Biochemist: The site on this anti-anti-sigma factor from Rhodococcus triatomae mixes hydrophobic side chains with arginines and aspartates. How can a minibinder cover the greasy parts while satisfying the charges?

The target is MTAIATKKVATHDLLAGALASRNHNTCDPSVTIASCATAEFTGVAITPRLVLVSVRGDIDLCSADALRDFARDQCGESTDVLLDLSRVQFFGTAGLAVFTGLERATRGFGRAWALVGGRPVHRLLRAVGQTDLFPCFEALDAALVSLGSRHDAPAARTTP

The starting binder is MDFESLSFEERLRIISELWREEFKEEFREYGISKERQEFYALDYALYFIRNGLYKEAEEFLSN

Structure prediction before any mutation:
């Protein structure tokens, strides 16, 4: 039983901000919001190449597919994705598909992703023996450092 | 326990109860309804049964 009847309609209303940010190629933050019966998802373009996806509530059969689609839609053309699950109260096993989906989508674009897990996420990954399979961190700053080092170009700080 | 000798229904019941116990503190802390608690424990039990992860579940939940 899934309650994904709440489609990503709210995402279209908020994409105007994301489009404006993309059009100017600046660090202008924009917000997309989607929700379903058990969870709310927020996407914030922190920089032109980095989106922070935040989740509150429960990731279960009602919300996992919606999160997967929401996160995948944030990948864009040249965008790293940082998935913040630290406020998730329960993380159901269907949520593992979010991780595999992001891994495939970002790899397909040559981009990276990372996640910040709370206890529910870390517990599942430990229980299935996958703690080292995904780029999971305990804090946003550690995840940001990881994303920076994955895409370090040679130190060409002023080179066009 | 030899899960291979149990019926699917008995495996589901046993593993679901183990997962419910594992989650009980979060269920209480976040006020998760009893109906959702049952579904969430069942979700894990079904996943671990379908993927043949009985050893992993037993080892994790016994620690």
């Amino acid at each position: 039983m899934t309650a994904i009847a709440t489609k990503k309609v709210a995402t279209h209303d908020l994409l105007a901000g994301a489009l404006a940010s993309r059009n100017h190629n600046t660090c202008d933050p924009s917000v997309t919001i989607a929700s379903c019966a058990t969870a709310e998802f927020t996407g914030v373009a922190i920089t032109p190449r980095l989106v922070l996806v935040s989740v509150r509530g429960d990731i279960d059969l009602c919300s996992a597919d919606a999160l997967r689609d929401f996160a995948r839609d944030q990948c864009g053309e040249s965008t790293d994705v940082l998935l913040d699950l630290s406020r998730v109260q329960f993380f159901g096993t269907a949520g593992l598909a979010v991780f595999t989906g992001l891994e495939r989508a970002t790899r397909g674009f040559g981009r990276a992703w990372a996640l910040v897990g709370g206890r529910p996420v870390h517990r599942l990954l430990r229980a299935v023996g996958q703690t080292d399979l995904f780029p999971c961190f305990e804090a946003l700053d550690a995840a940001l450092v990881s994303l920076g080092s994955r895409h370090d170009a040679p130190a060409a700080r002023t080179t066009p | 326990m030899d899960f291979e000798s149990l019926s699917f229904e008995e495996r589901l019941r046993i593993i679901s109860e183990l997962w419910r116990e594992e989650f009980k503190e979060e269920f209480r802390e976040y006020g998760i309804s009893k109906e959702r608690q049952e579904f969430y424990a069942l979700d894990y039990a079904l996943y671990f049964i379908r993927n043949g992860l009985y050893k992993e579940a037993e080892e994790f939940l016994s620690n």

Structural biologist: All structures here are computed, and every verdict on binding is a prediction from a modeled interface. Each trial mutates the reference, meaning the best binder so far.

Biochemist: What do E22Q and Y30T do in the binder's first helix?

Structural biologist: Predicted affinity falls sharply. Neutral Gln22 replaces a salt bridge to target Arg123 with a backbone hydrogen bond, while Thr30 still touches target Gln89. Binder Glu29 gains a bridge to target Arg119, apparently too little compensation.

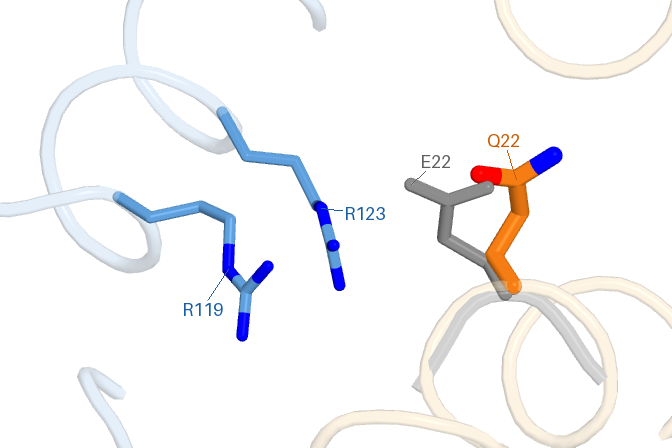
E22Q near target Arg119 and Arg123, with the old side chain gray, the new one orange and target residues blue. Each close-up shows one of several predicted models, with close polar atoms joined by dashes; only those that persist from model to model count as bonds in the text.

Biochemist: And E22W, with R36H in helix two?

Structural biologist: They are expected to reduce affinity greatly. Neither replacement is suited to the original salt bridges, from Glu22 to target Arg123 and Arg36 to target Asp58, but no reliable pose emerges.

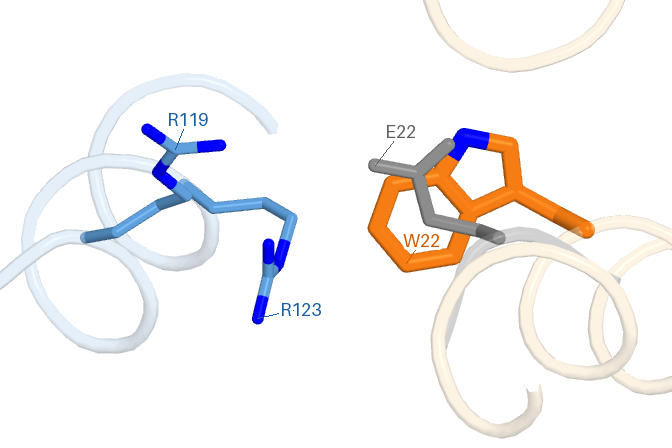
E22W beside target Arg119 and Arg123.

Biochemist: What about E26D in helix one and R50K in helix two?

Structural biologist: Predicted affinity rises, so both enter the reference. The shorter Asp26 keeps the bridges to target Arg119 and Arg123, and binder Glu29 adds one to Arg119. Position 50 has no lasting target contact either way. Better charge pairing may explain the gain, though neither mutation is isolated.

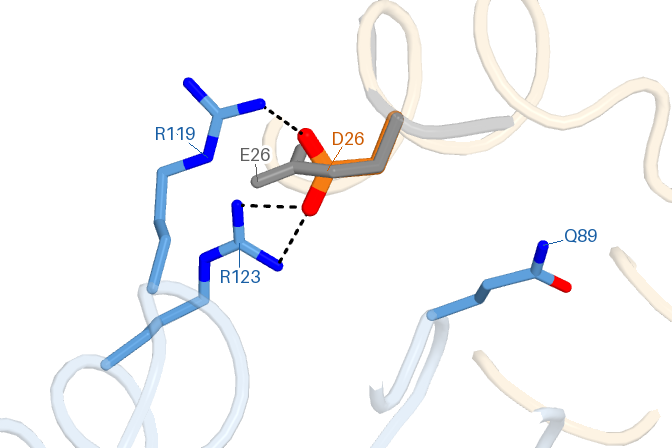
E26D with target Gln89, Arg119 and Arg123.

Biochemist: Next is D26E, with F60D in helix three.

Structural biologist: That is predicted to be strongly deleterious. Glu26 bridges both target arginines, as Asp26 does. However, Phe60 rests against target Arg123, Arg126 and Ala127, and Asp60 holds none of them, so losing the ring is the likelier cause.

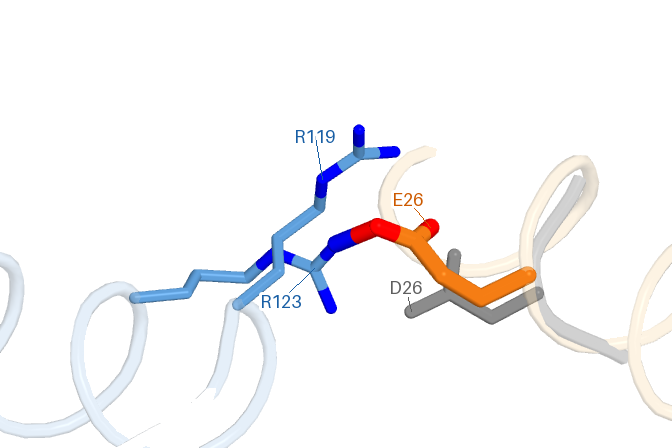
D26E beside target Arg119 and Arg123.

Biochemist: How do Y30H and, in helix two, F48L fare?

Structural biologist: They are predicted to diminish binding severely. In the reference, Tyr30 touches target Gln89 and Phe48 covers target Ala127 and Val128. Smaller side chains might fit less snugly, but the variant's placement is too uncertain to tell.

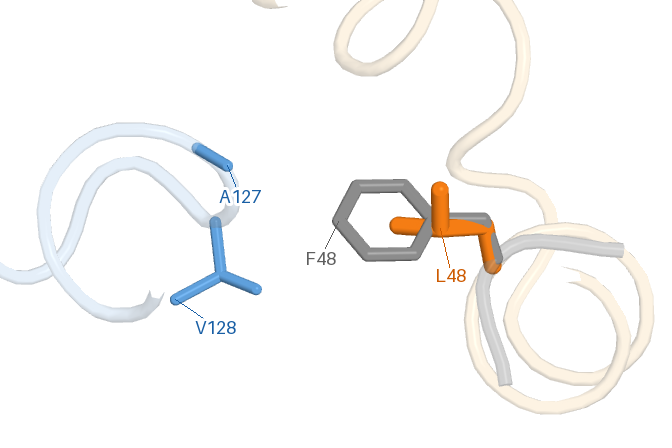
F48L overlaid on the earlier pose, near target Ala127 and Val128.

Biochemist: What of Y44N in helix two and E56R in helix three?

Structural biologist: Predicted affinity drops steeply. Tyr44 lies across target Phe90, Gly92, Thr93 and Leu124 and hydrogen-bonds to the Phe91 backbone. Asn44 reaches only Thr93, while binder Asp43 loses its hydrogen bonds there and binder Glu22 its salt bridge. Where Glu56 grazes target Ala127, Arg56 bonds to the backbone of Arg126 and Ala127 and touches Val128, without rescuing the design.

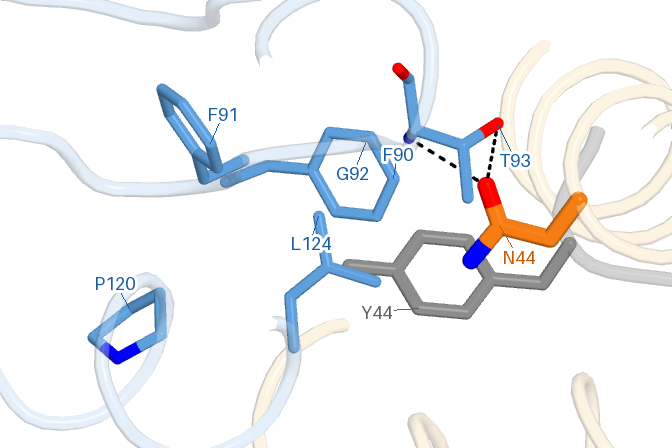
Y44N among target Phe90, Gly92, Thr93 and Leu124.

Biochemist: Suppose E22W is paired with Y44V?

Structural biologist: A large reduction in affinity is expected, and there is no trustworthy pose. Valine is hydrophobic but lacks tyrosine's reach and hydroxyl, while tryptophan removes the charge facing target Arg123. Either could matter.

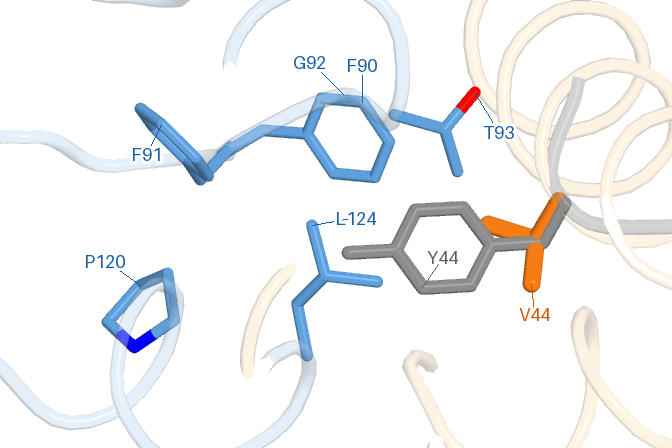
Y44V overlaid on the earlier pose, by target Phe90, Thr93 and Leu124.

Biochemist: And E38D in helix two, with E58M in helix three?

Structural biologist: The pair is predicted to boost binding and joins the reference. Neither position contacts the target consistently, before or after. Binder Phe48 now also reaches target Leu124, so the effect may be indirect, but the contacts do not explain how.

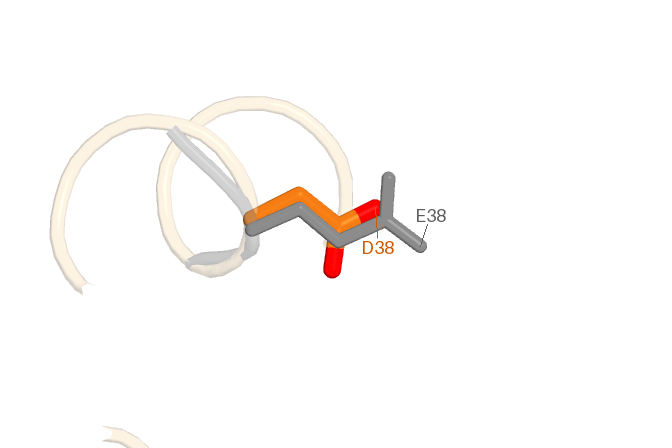
E38D, with the old binder overlaid on the new pose and no target residue near enough to draw.

Biochemist: What happens with Y30H and Y44D?

Structural biologist: Predicted affinity falls a long way. His30 still meets target Gln89. Asp44 touches target Gly92 and hydrogen-bonds to Thr93 but gives up Phe90, Phe91 and Leu124, and binder Glu22 loses target Arg123. A small charged group probably suits this largely nonpolar patch poorly, despite new packing elsewhere.

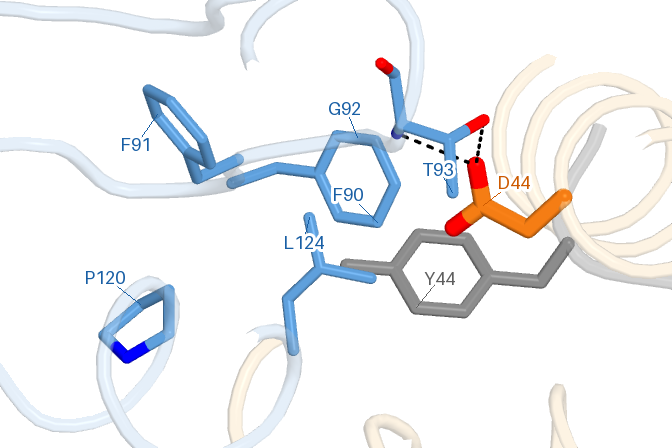
Y44D among target Phe90, Gly92, Thr93 and Leu124.

Biochemist: How about E35P and F39W, both in helix two?

Structural biologist: They are predicted to be highly deleterious. Neither original residue has a persistent target contact, and the variant cannot be placed reliably. Proline might disturb the helix, or tryptophan crowd its neighbors, but that is conjecture.

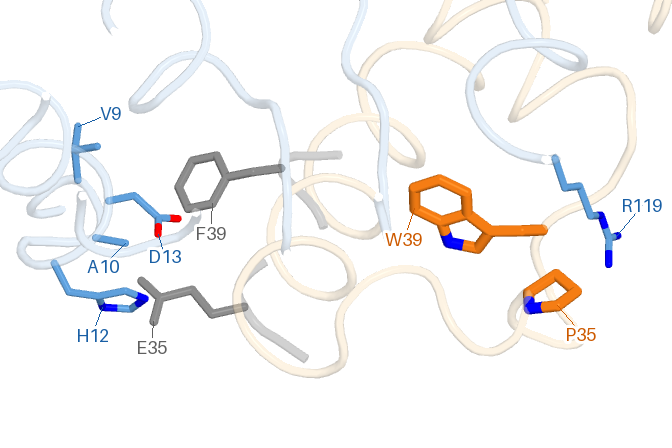
F39W and E35P overlaid on the earlier pose, with target Val9, Ala10, His12, Asp13 and Arg119.

Biochemist: Then Y40W in helix two and L53G in helix three?

Structural biologist: These are expected to reduce affinity substantially. Tyr40 hydrogen-bonds to target Asp58 and Asp60 and leans on Phe90. Trp40 touches target Gln89 and Phe90 but loses both bonds, suggesting the hydroxyl matters. Gly53 also drops a faint contact with target Val128 and may loosen its helix.

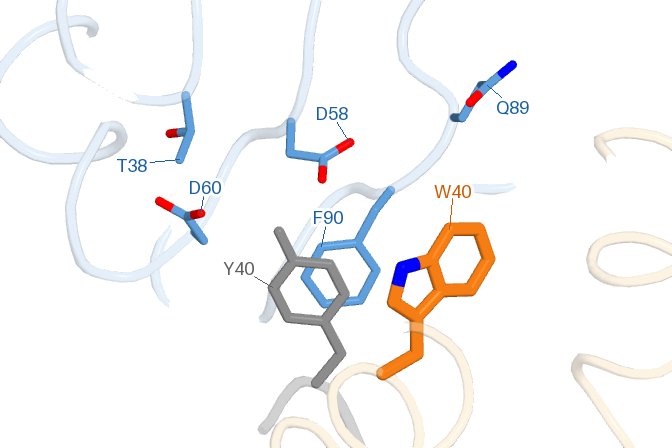
Y40W with target Asp58, Asp60, Gln89 and Phe90.

Biochemist: What does D26E do alongside Y40I?

Structural biologist: Predicted affinity is far lower. Ile40 keeps target Phe90 but cannot hydrogen-bond to the aspartates, and Glu26 retains target Arg123 while losing Arg119. Binder residues 26, 27, 30 and 32 gather on Phe90 as binder Tyr44 leaves it. That extra packing seems a poor substitute for the polar contacts.

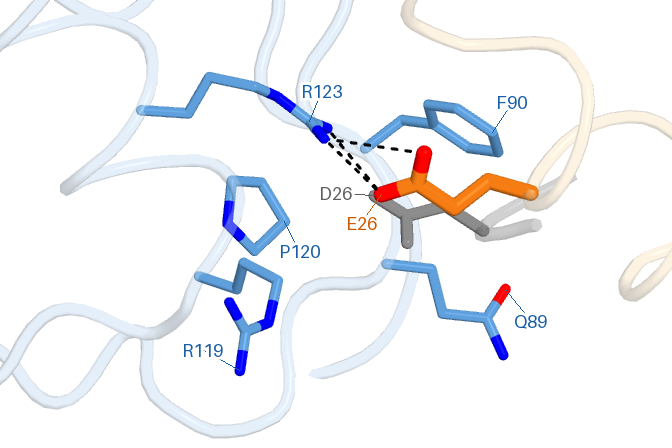
D26E near target Phe90, Arg119 and Arg123.

Biochemist: And Y44W with F60E?

Structural biologist: They are predicted to diminish binding greatly. Trp44 preserves most of tyrosine's contacts, including the bond to target Phe91, and trades Gly92 for Arg123. Glu60 only brushes target Arg126, and binder Arg36 loses its bridge to target Asp58. The missing Phe60 ring could account for much of this, so tryptophan's own effect is unclear.

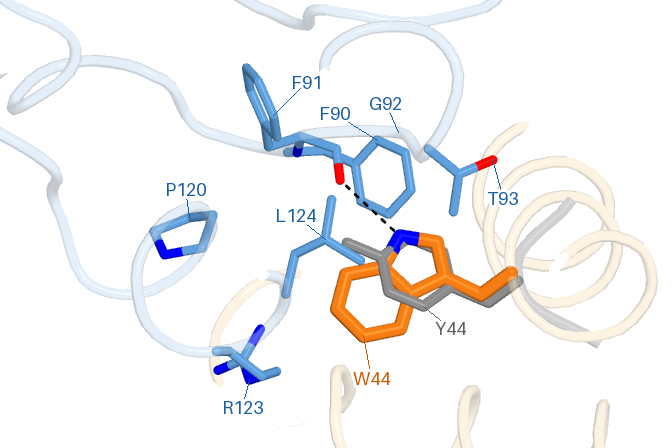
Y44W among target Phe90, Phe91, Thr93, Arg123 and Leu124.

Biochemist: What about E22Q with F48W?

Structural biologist: Predicted affinity plunges, with no dependable pose. Gln22 lacks the charge for target Arg123, and tryptophan may be too bulky where Phe48 fits against target Leu124, Ala127 and Val128.

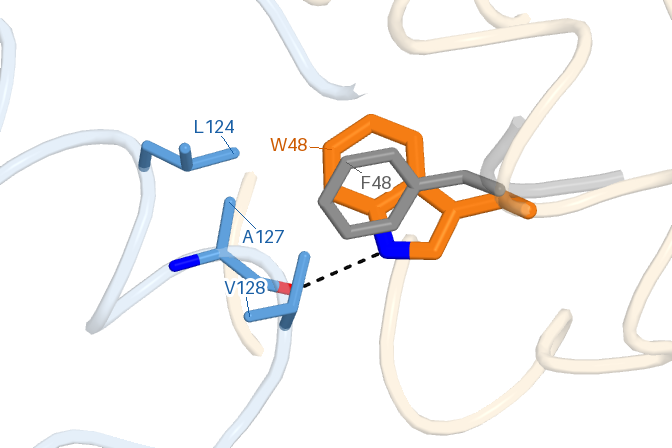
F48W beside target Leu124, Ala127 and Val128.

Biochemist: How does Y40I combine with F60E?

Structural biologist: The combination is predicted to be severely deleterious. Its pose is uncertain, but it removes both the hydroxyl facing the target's aspartates and the ring covering target Arg123, Arg126 and Ala127.

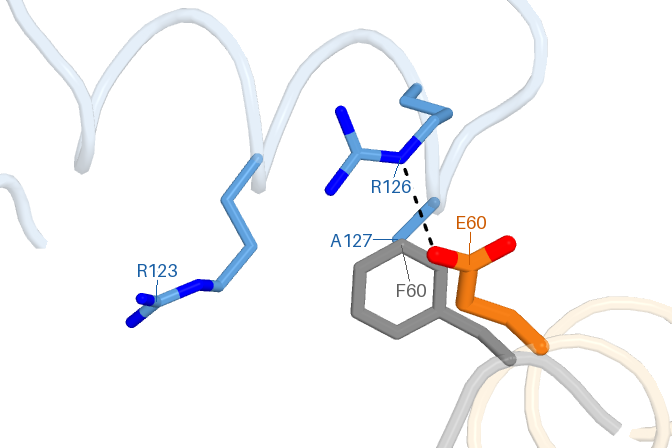
F60E by target Arg123, Arg126 and Ala127.

Biochemist: And F23D in helix one, with E56D?

Structural biologist: Again, predicted affinity falls heavily, and no credible pose appears. Phe23 sits against target Phe90 and Arg123, whereas Glu56 hardly reaches target Ala127, making the lost ring the more plausible cause.

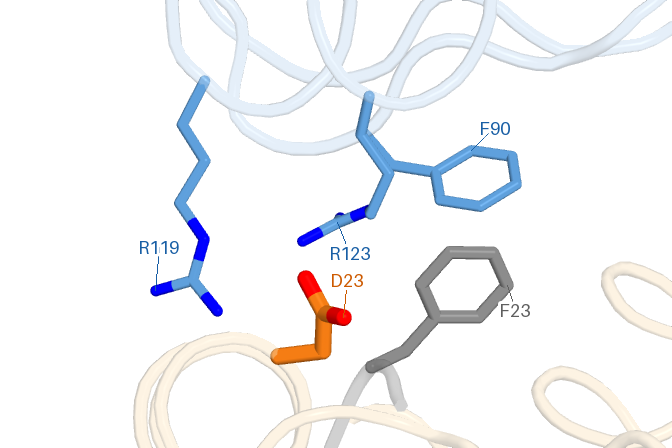
F23D overlaid on the earlier pose, near target Phe90, Arg119 and Arg123.

Biochemist: Which design comes out best overall?

Structural biologist: The one carrying E26D, E38D, R50K and E58M. Its modeled interface is confident, and its predicted affinity is far above the starting binder's.

Its sequence is MDFESLSFEERLRIISELWREEFKEDFREYGISKERQDFYALDYALYFIKNGLYKEAMEFLSN

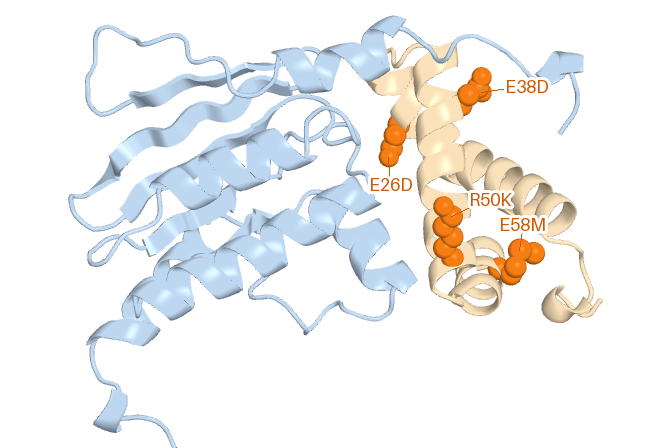
The final complex, with the target pale blue, the binder pale orange and the changed side chains as orange spheres.

Biochemist: So what does this target want from a binder?

Structural biologist: The predictions favor an aromatic center flanked by matched charges, though paired mutations leave individual contributions uncertain. Binder Tyr44 spans target Phe90 to Leu124, Phe23 covers Phe90 and Arg123, and Phe48 and Phe60 cover the target helix around Ala127. Binder Trp19 and Tyr47, never varied, extend that packing.

On the polar side, they favor acids at binder positions 22 and 26 for target Arg123 and Arg119, Arg36 for target Asp58, Tyr40 for both target aspartates, and Asp43 for target Thr93. They disfavor neutralizing Glu22, removing Tyr40's hydroxyl, or swapping the contacting rings for small or acidic side chains, even next to an arginine.